# Fitting a nanobody to a bacterial SH3 surface

The surface covered by this nanobody was a patch of strands and loops, where charged and polar side chains mixed with prolines and aromatic rings. It belonged to an SH3 domain-containing protein from Stomatobaculum, of which the sequence here may be a single domain.

Target: MYLVCRSAAMYHSLTMFVSNCAESISLRESPSTQARALRQSPFGAPVTVLESAENGFYEVIYNGRRGYALAQYLSY

Starting nanobody: QVQLQESGGGLVQAGGSLRLSCAASGSPVSNYVNTWYRQAPGKQREWVATMLRSGDTYYASSVEGRFTLSRDNAKNTVYLQMNSLKPEDTAVYYCNLYRRRTHYWGQGTQVTVSS

Structure prediction before any mutation:
Amino acid sequence: MYLVCRSAAMYHSLTMFVSNCAESISLRESPSTQARALRQSPFGAPVTVLESAENGFYEVIYNGRRGYALAQYLSY
Amino acid sequence: QVQLQESGGGLVQAGGSLRLSCAASGSPVSNYVNTWYRQAPGKQREWVATMLRSGDTYYASSVEGRFTLSRDNAKNTVYLQMNSLKPEDTAVYYCNLYRRRTHYWGQGTQVTVSS
Repeated sequence: MYLVCRSAAMYHSLTMFVSNCAESISLRESPSTQARALRQSPFGAPVTVLESAENGFYEVIYNGRRGYALAQYLSY
Repeated sequence: QVQLQESGGGLVQAGGSLRLSCAASGSPVSNYVNTWYRQAPGKQREWVATMLRSGDTYYASSVEGRFTLSRDNAKNTVYLQMNSLKPEDTAVYYCNLYRRRTHYWGQGTQVTVSS
């Protein structure tokens, strides 16, 4: 896995928050709405955004777990 | 319209326990997602725990196993039971209720954990 990168350095992570949902969103094992949900991440919880991924997902860390979440449910 | 009052904070020695209360007026607490946040001096506000309207609970890894959310609908109050407290838990704790793009906040209650 590689972050958005200038040169070989890892991109500095950004904190975003779960939003635009009724109560929670799925943290998935791959960047697809068909992928297995690893965790639910509740509204207002922080995630660390590592990199953009396919299908409108970001690769994120939520509560120590790496996975994928739809970008439409994350905001600053 | 909805007003929140946190209470139950105070000074406690490491290893001790406190129970924070968030009493609401104006609407039933069961209609809202309840989140607790905390903020220590000079630090960003930190997510602590969330209870969904269903009663399902989620905890930050730093507090999981030590903190427990609960809700008493008859008293219109949500609680954060804090056990095995550590100095790093020292902060002002804020109760939040959320629904339909609206947030309601309390004024905060201070928790101080001495070593």

All the structures and binding effects below came from computation, and none was measured. Each round compared one substitution with the baseline, the best design up to that point. Residues are numbered sequentially along each chain, not by an antibody scheme.

## CDR2 and the target's loops

Round 1 changed the binder's Tyr59 to Ala, in CDR2. The starting nanobody had no reliable placement on the target, so the tyrosine's contacts were unknown. The alanine variant was predicted to be a better binder and became the baseline. It settled into a defined position, with a backbone hydrogen bond from Ala59 to the target's Asn63. Removing the bulky ring may have let the main chain approach.

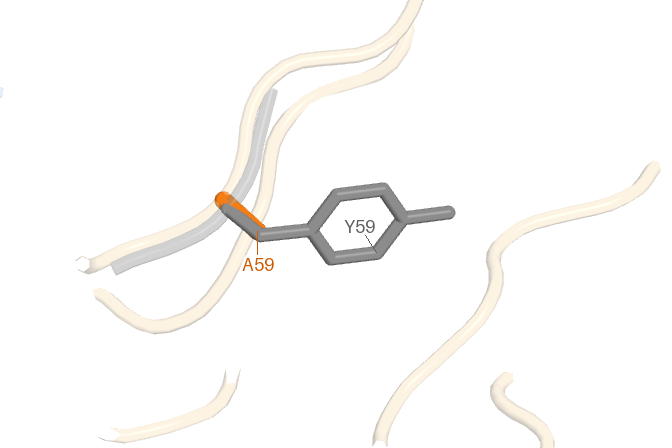
Tyr59 to Ala, with the old side chain gray and the new one orange; target residues, blue in these close-ups, are too distant to appear here. Each close-up shows one of several predicted models, with close polar atoms joined by dashes; the description keeps to bonds found in a majority of the models.

Round 2 took that new residue, with its backbone bond to the target's Asn63, from Ala59 to Lys. Relative to the baseline, predicted binding deteriorated. The nanobody could no longer be placed reliably, which suggested that a long, charged side chain suited this position less than a small one.

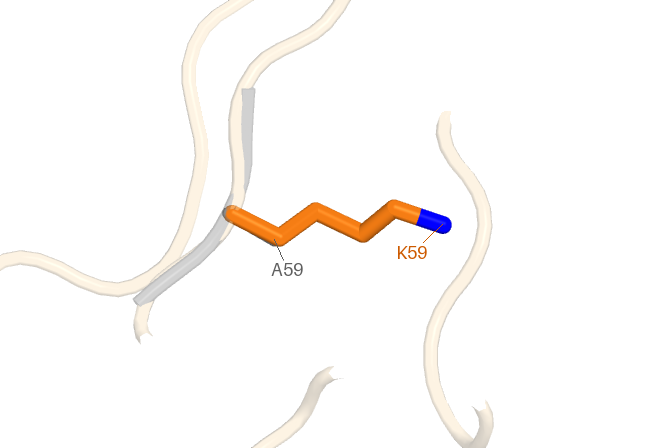
Ala59 to Lys, with no target residue near enough to draw.

Round 3 changed the binder's Arg53 to Phe. The arginine lay against the target's Glu23, making both a salt bridge and a backbone hydrogen bond with it. In the model, the variant performed far worse than the baseline. No dependable complex emerged, probably in part because a neutral ring cannot pair with glutamate's negative charge.

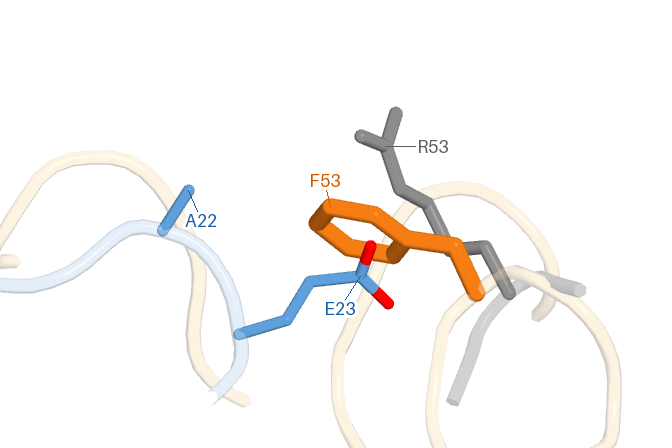
Arg53 to Phe, beside the target's Ala22 and Glu23.

## CDR3 against Phe43

In round 4, a CDR3 residue resting on the target's Phe43 went from His103 to Leu. The computed result was a large gain in affinity, and Leu103 joined Ala59 in the baseline. Leucine touched the same phenylalanine, so the likely difference was the quality of the contact: a wholly nonpolar side chain is easier to bury against a hydrophobic ring than a polar imidazole.

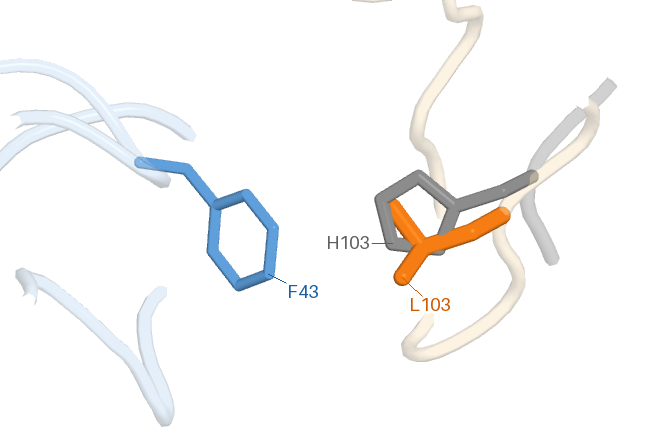
His103 to Leu, beside the target's Phe43.

Round 5 stayed at this contact with Phe43, changing the binder's Leu103 to Trp. It seemed from the prediction that the variant bound much less strongly than the baseline. Tryptophan still reached Phe43, so the contacts alone did not explain the drop. Its broad, rigid rings may have fitted less well than leucine's compact branch.

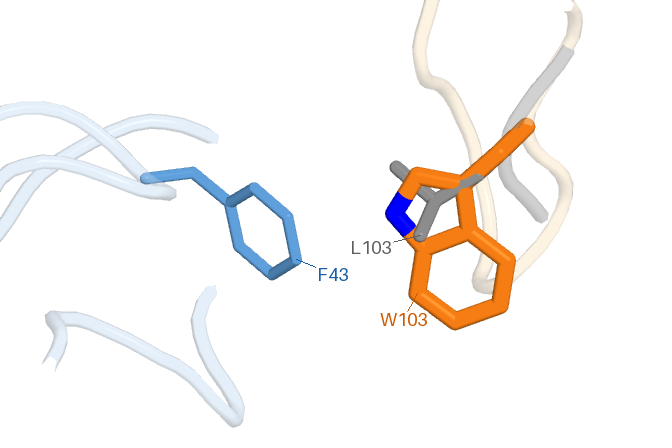
Leu103 to Trp, with the target's Phe43.

## Around Pro42 and Glu23

Round 6 changed Thr50 to Phe, where CDR2 leaned on the target's Pro42. The variant was predicted to be a far worse binder than the baseline. Its position on the target became uncertain, plausibly because a phenyl ring needed more room than threonine had occupied.

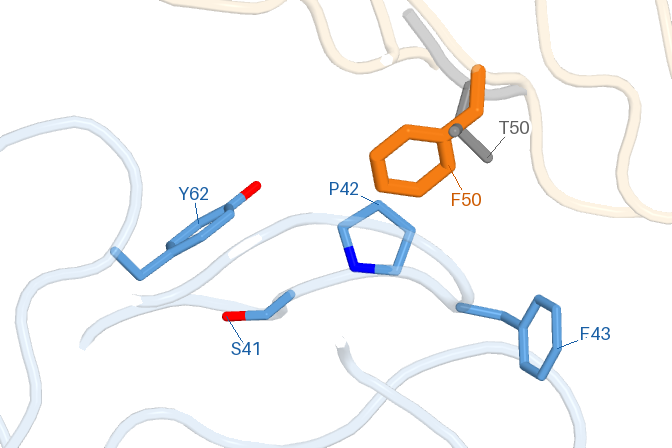
Thr50 to Phe, laid onto the earlier design's pose, with the target's Ser41, Pro42, Phe43 and Tyr62.

Round 7 returned to the salt bridge with the target's Glu23, changing the binder's Arg53 to His. Modelled binding deteriorated sharply relative to the baseline, and no trustworthy arrangement remained. Histidine is polar, but it is shorter than arginine and mostly uncharged at neutral pH. Like phenylalanine, it probably could not sustain the charge pair.

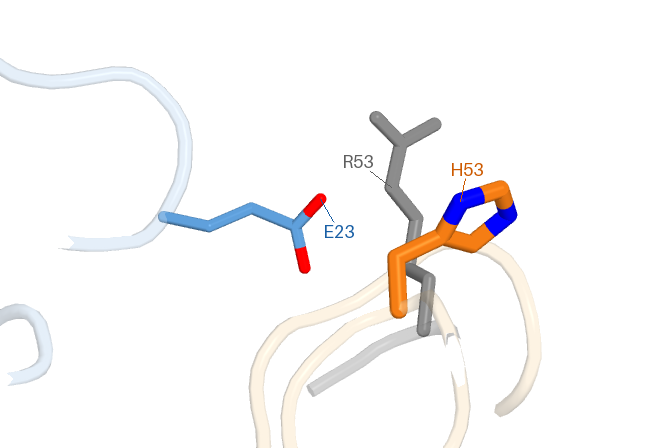
Arg53 to His, beside the target's Glu23.

The target's Glu23 also touched a valine in CDR1, and round 8 changed this Val33 to His. The variant was computed to perform far worse than the baseline. It had no well-defined binding position, perhaps because the larger, polar ring crowded a spot that valine had filled neatly.

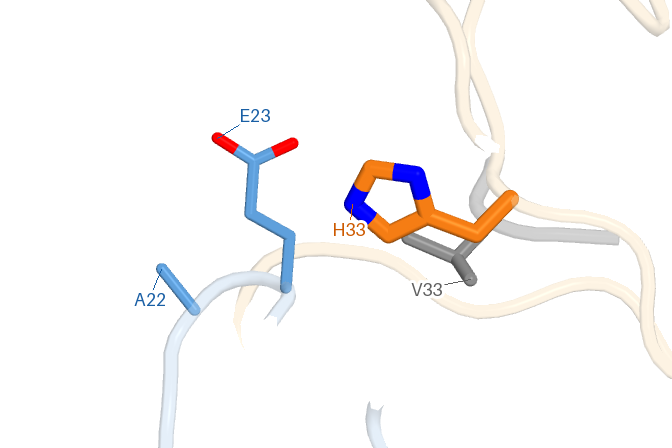
Val33 to His, near the target's Ala22 and Glu23.

## CDR3 between Cys21 and Phe43

Round 9 changed the binder's Tyr98 to Leu. The tyrosine hydrogen-bonded to the backbone of the target's Cys21 and lay against its Phe43. The prediction was a large loss in affinity, with no reliable complex. Leucine is hydrophobic but has neither ring nor hydroxyl, and either absence could have mattered.

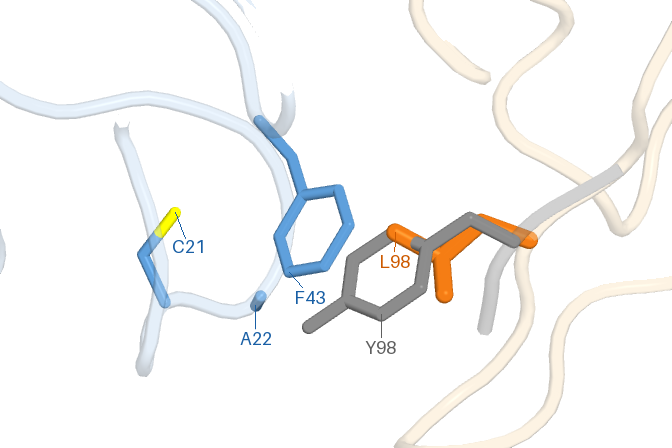
Tyr98 to Leu, with the target's Cys21, Ala22 and Phe43.

Round 10 changed Tyr98 to Asn, at the same link to the target's Cys21 and Phe43. In the model, this variant appeared to bind much less strongly than the baseline, and its placement was unresolved. Asparagine can form hydrogen bonds, but it was probably too short to span the distance that tyrosine had covered.

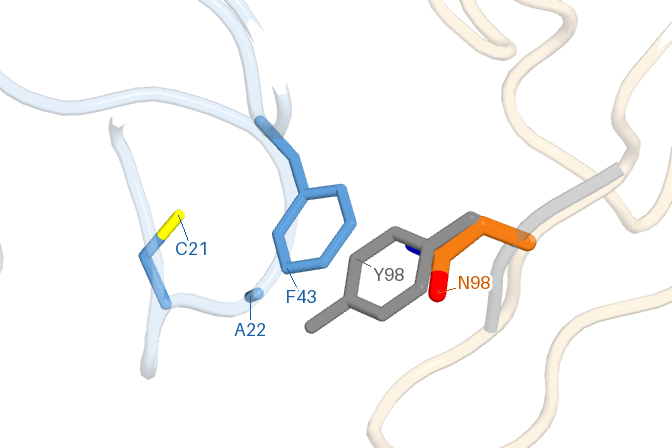
Tyr98 to Asn, superimposed on the earlier design's pose, with the target's Cys21, Ala22 and Phe43.

## CDR2 along the target's strands

Round 11 changed the binder's Leu52 to Lys, at another position touching the target's Glu23. The lysine variant was predicted to be a worse binder than the baseline. It kept that contact and added a hydrogen bond to the target's Ser24, but formed no salt bridge with Glu23. The extra bond may not have repaid the cost of drawing a charged group partly out of water.

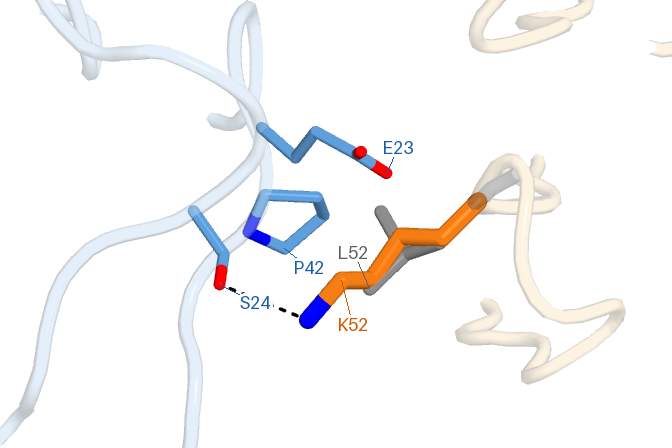
Leu52 to Lys, among the target's Glu23, Ser24 and Pro42.

Round 12 changed the same neighbour of Glu23 from Leu52 to Met. Computed binding fell steeply from the baseline, and the nanobody had no settled position. Methionine is also hydrophobic and similar in size, so the reason was unclear. Both replacements were unbranched and flexible, hinting that leucine's shape mattered.

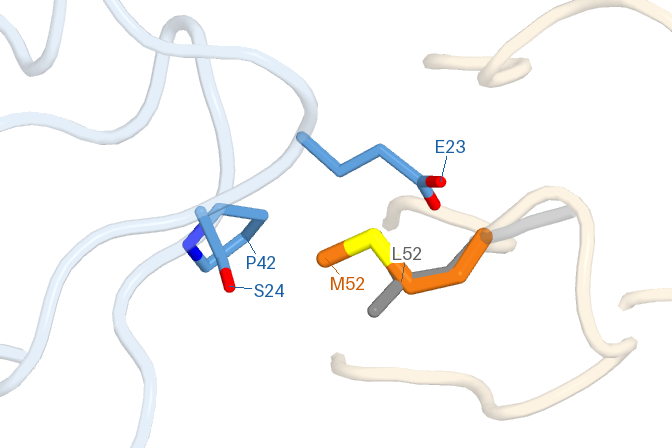
Leu52 to Met, with the target's Glu23, Ser24 and Pro42.

Round 13 changed the binder's Tyr58 to Trp, where the tyrosine lay across the target's Gln40 and Pro42. The variant was expected to perform far worse than the baseline. It yielded no convincing complex, possibly because the larger ring system did not fit against this strand.

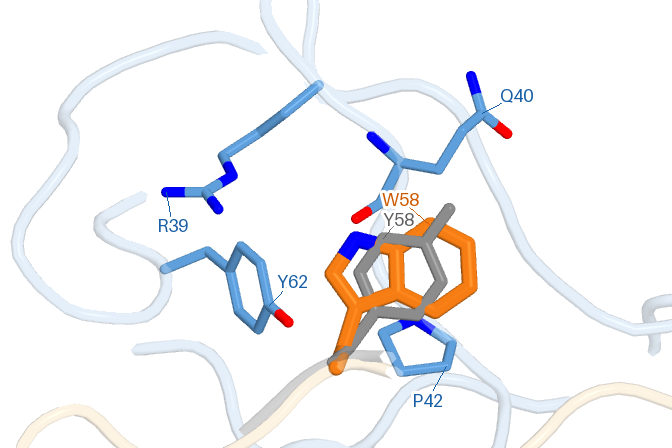
Tyr58 to Trp, near the target's Arg39, Gln40, Pro42 and Tyr62.

## The hydrogen bonds to Cys21 and Asn63

Round 14 changed the binder's Tyr98 to Phe, removing only the hydroxyl from the residue that contacted the target's Cys21 and Phe43. The result was a large loss in predicted affinity. Even with the ring retained, the binding position became uncertain. This was the clearest sign that the hydrogen bond to the Cys21 backbone helped hold the interface together.

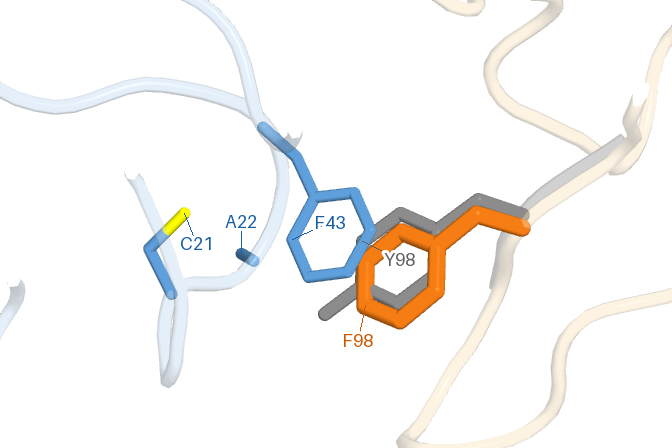
Tyr98 to Phe, beside the target's Cys21, Ala22 and Phe43.

Round 15 changed Tyr98 to Asp, again opposite the target's Cys21 and Phe43. The modelled variant seemed to bind far less strongly than the baseline and could not be placed with confidence. Aspartate lacks tyrosine's reach, ring and hydrogen-bond donor, so it probably replaced neither interaction.

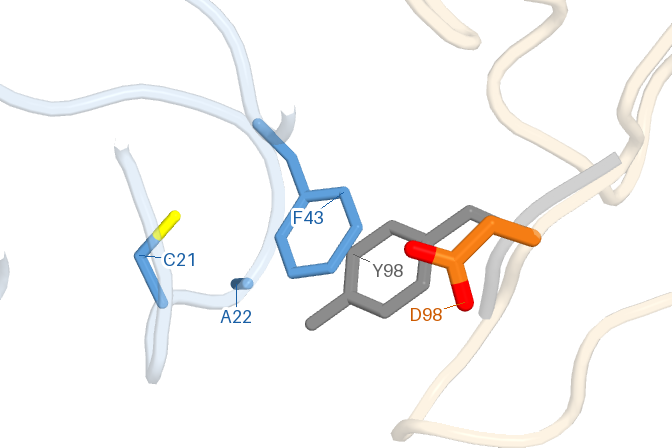
Tyr98 to Asp, laid onto the earlier design's pose, with the target's Cys21, Ala22 and Phe43.

Round 16 changed the binder's Ala59 to Leu, at the backbone hydrogen bond to the target's Asn63. The variant was computed to be a worse binder than the baseline. The bond survived, so the contacts offered no explanation. Still, alanine had now outperformed tyrosine, lysine and leucine, consistent with a preference for a small residue.

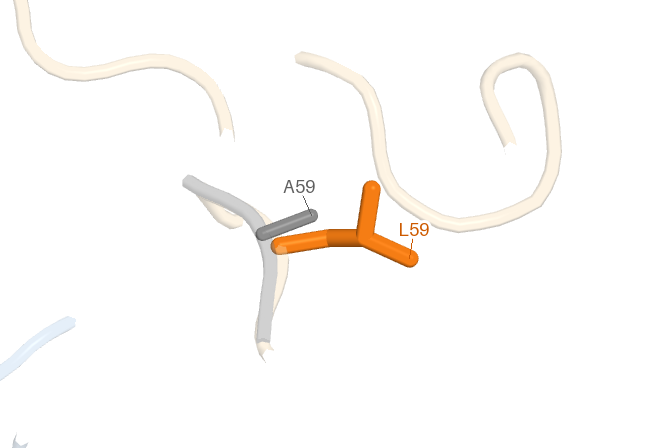
Ala59 to Leu, with no target residue close enough to show.

## The side chains facing Arg39 and Asn20

Round 17 changed the binder's Tyr58 to Asp, replacing the ring that rested on the target's Gln40 and Pro42. Predicted binding improved, and Asp58 was carried into the baseline alongside Ala59 and Leu103. Aspartate traded the old packing for a salt bridge with the target's Arg39 and a hydrogen bond to its Tyr62. The binder's framework residue Trp47 also gained contact with the target's Asn63. A short, acidic side chain apparently complemented this polar patch better than either tyrosine or tryptophan.

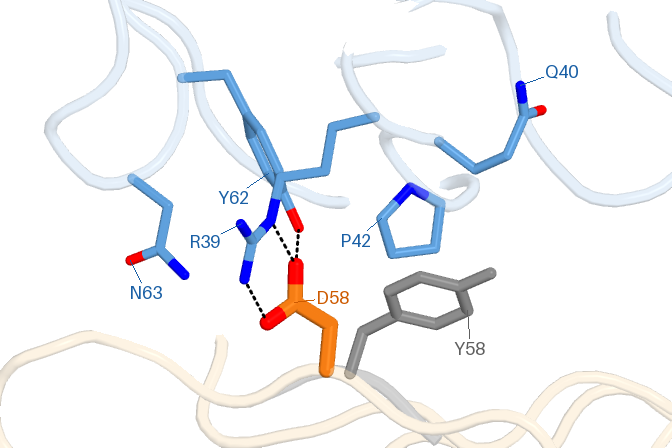
Tyr58 to Asp, with the target's Arg39, Gln40, Pro42, Tyr62 and Asn63.

Round 18 changed Arg101 to Lys in CDR3, where the arginine hydrogen-bonded to the target's Asn20. The variant was predicted to perform about on par with the baseline, so Arg101 stayed. Lysine made no lasting contact with the target, while the binder's Leu52 picked up one with the target's Ser24. Either the bond to Asn20 contributed little, or the new packing offset its loss.

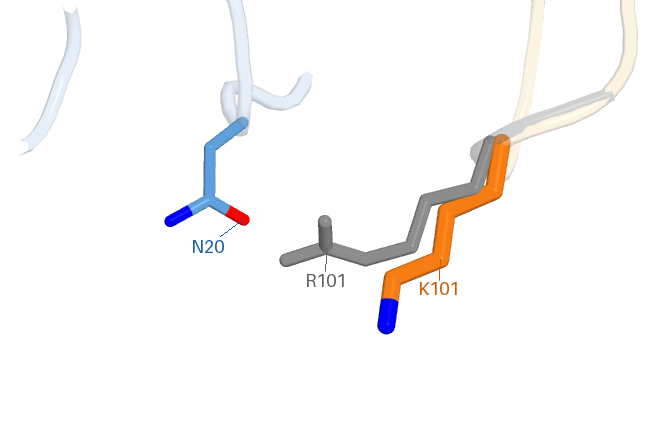
Arg101 to Lys, near the target's Asn20.

## The whole interface

The best design combined Tyr58 to Asp, Tyr59 to Ala and His103 to Leu. It was predicted to bind far better than the starting nanobody, through a confidently modelled interface.

Final nanobody: QVQLQESGGGLVQAGGSLRLSCAASGSPVSNYVNTWYRQAPGKQREWVATMLRSGDTDAASSVEGRFTLSRDNAKNTVYLQMNSLKPEDTAVYYCNLYRRRTLYWGQGTQVTVSS

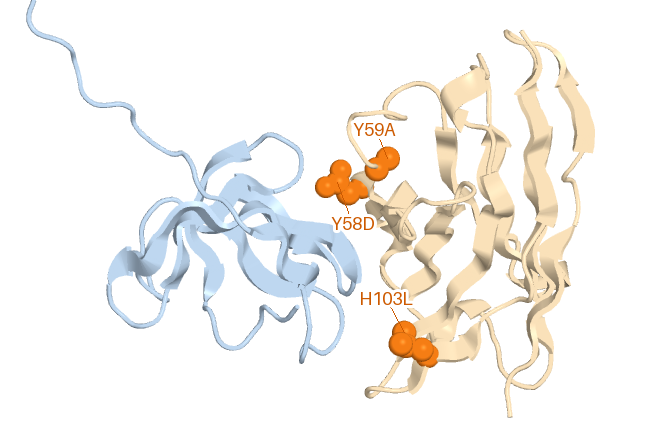
The final complex, with the target pale blue, the binder pale orange and the side chains that differ from the start as orange spheres.

The predictions favored a binder that met the target's Phe43 with a compact, nonpolar leucine at 103 and a tyrosine at 98, whose hydroxyl could reach the Cys21 backbone. They also favored matching charges, with the binder's Arg53 opposite Glu23 and its Asp58 opposite Arg39. Around these, the binder's Val33 and Leu52 fitted against Glu23 and its Thr50 against Pro42, while a small alanine at 59 did best at the backbone bond to Asn63.

The framework took part too, though it was never varied: Trp47 covered the target's Pro42, Ala45, Pro46, Tyr62 and Asn63, and the binder's Ser61 made a backbone hydrogen bond to Asn63. Position 101 accepted either arginine or lysine.

On the binder, the predictions argued against adding bulk at 33, 50, 58, 59 or 103, replacing Arg53 with an uncharged ring, and putting a flexible, unbranched chain at 52. They also disfavored every replacement tried for Tyr98, even one that removed only its hydroxyl.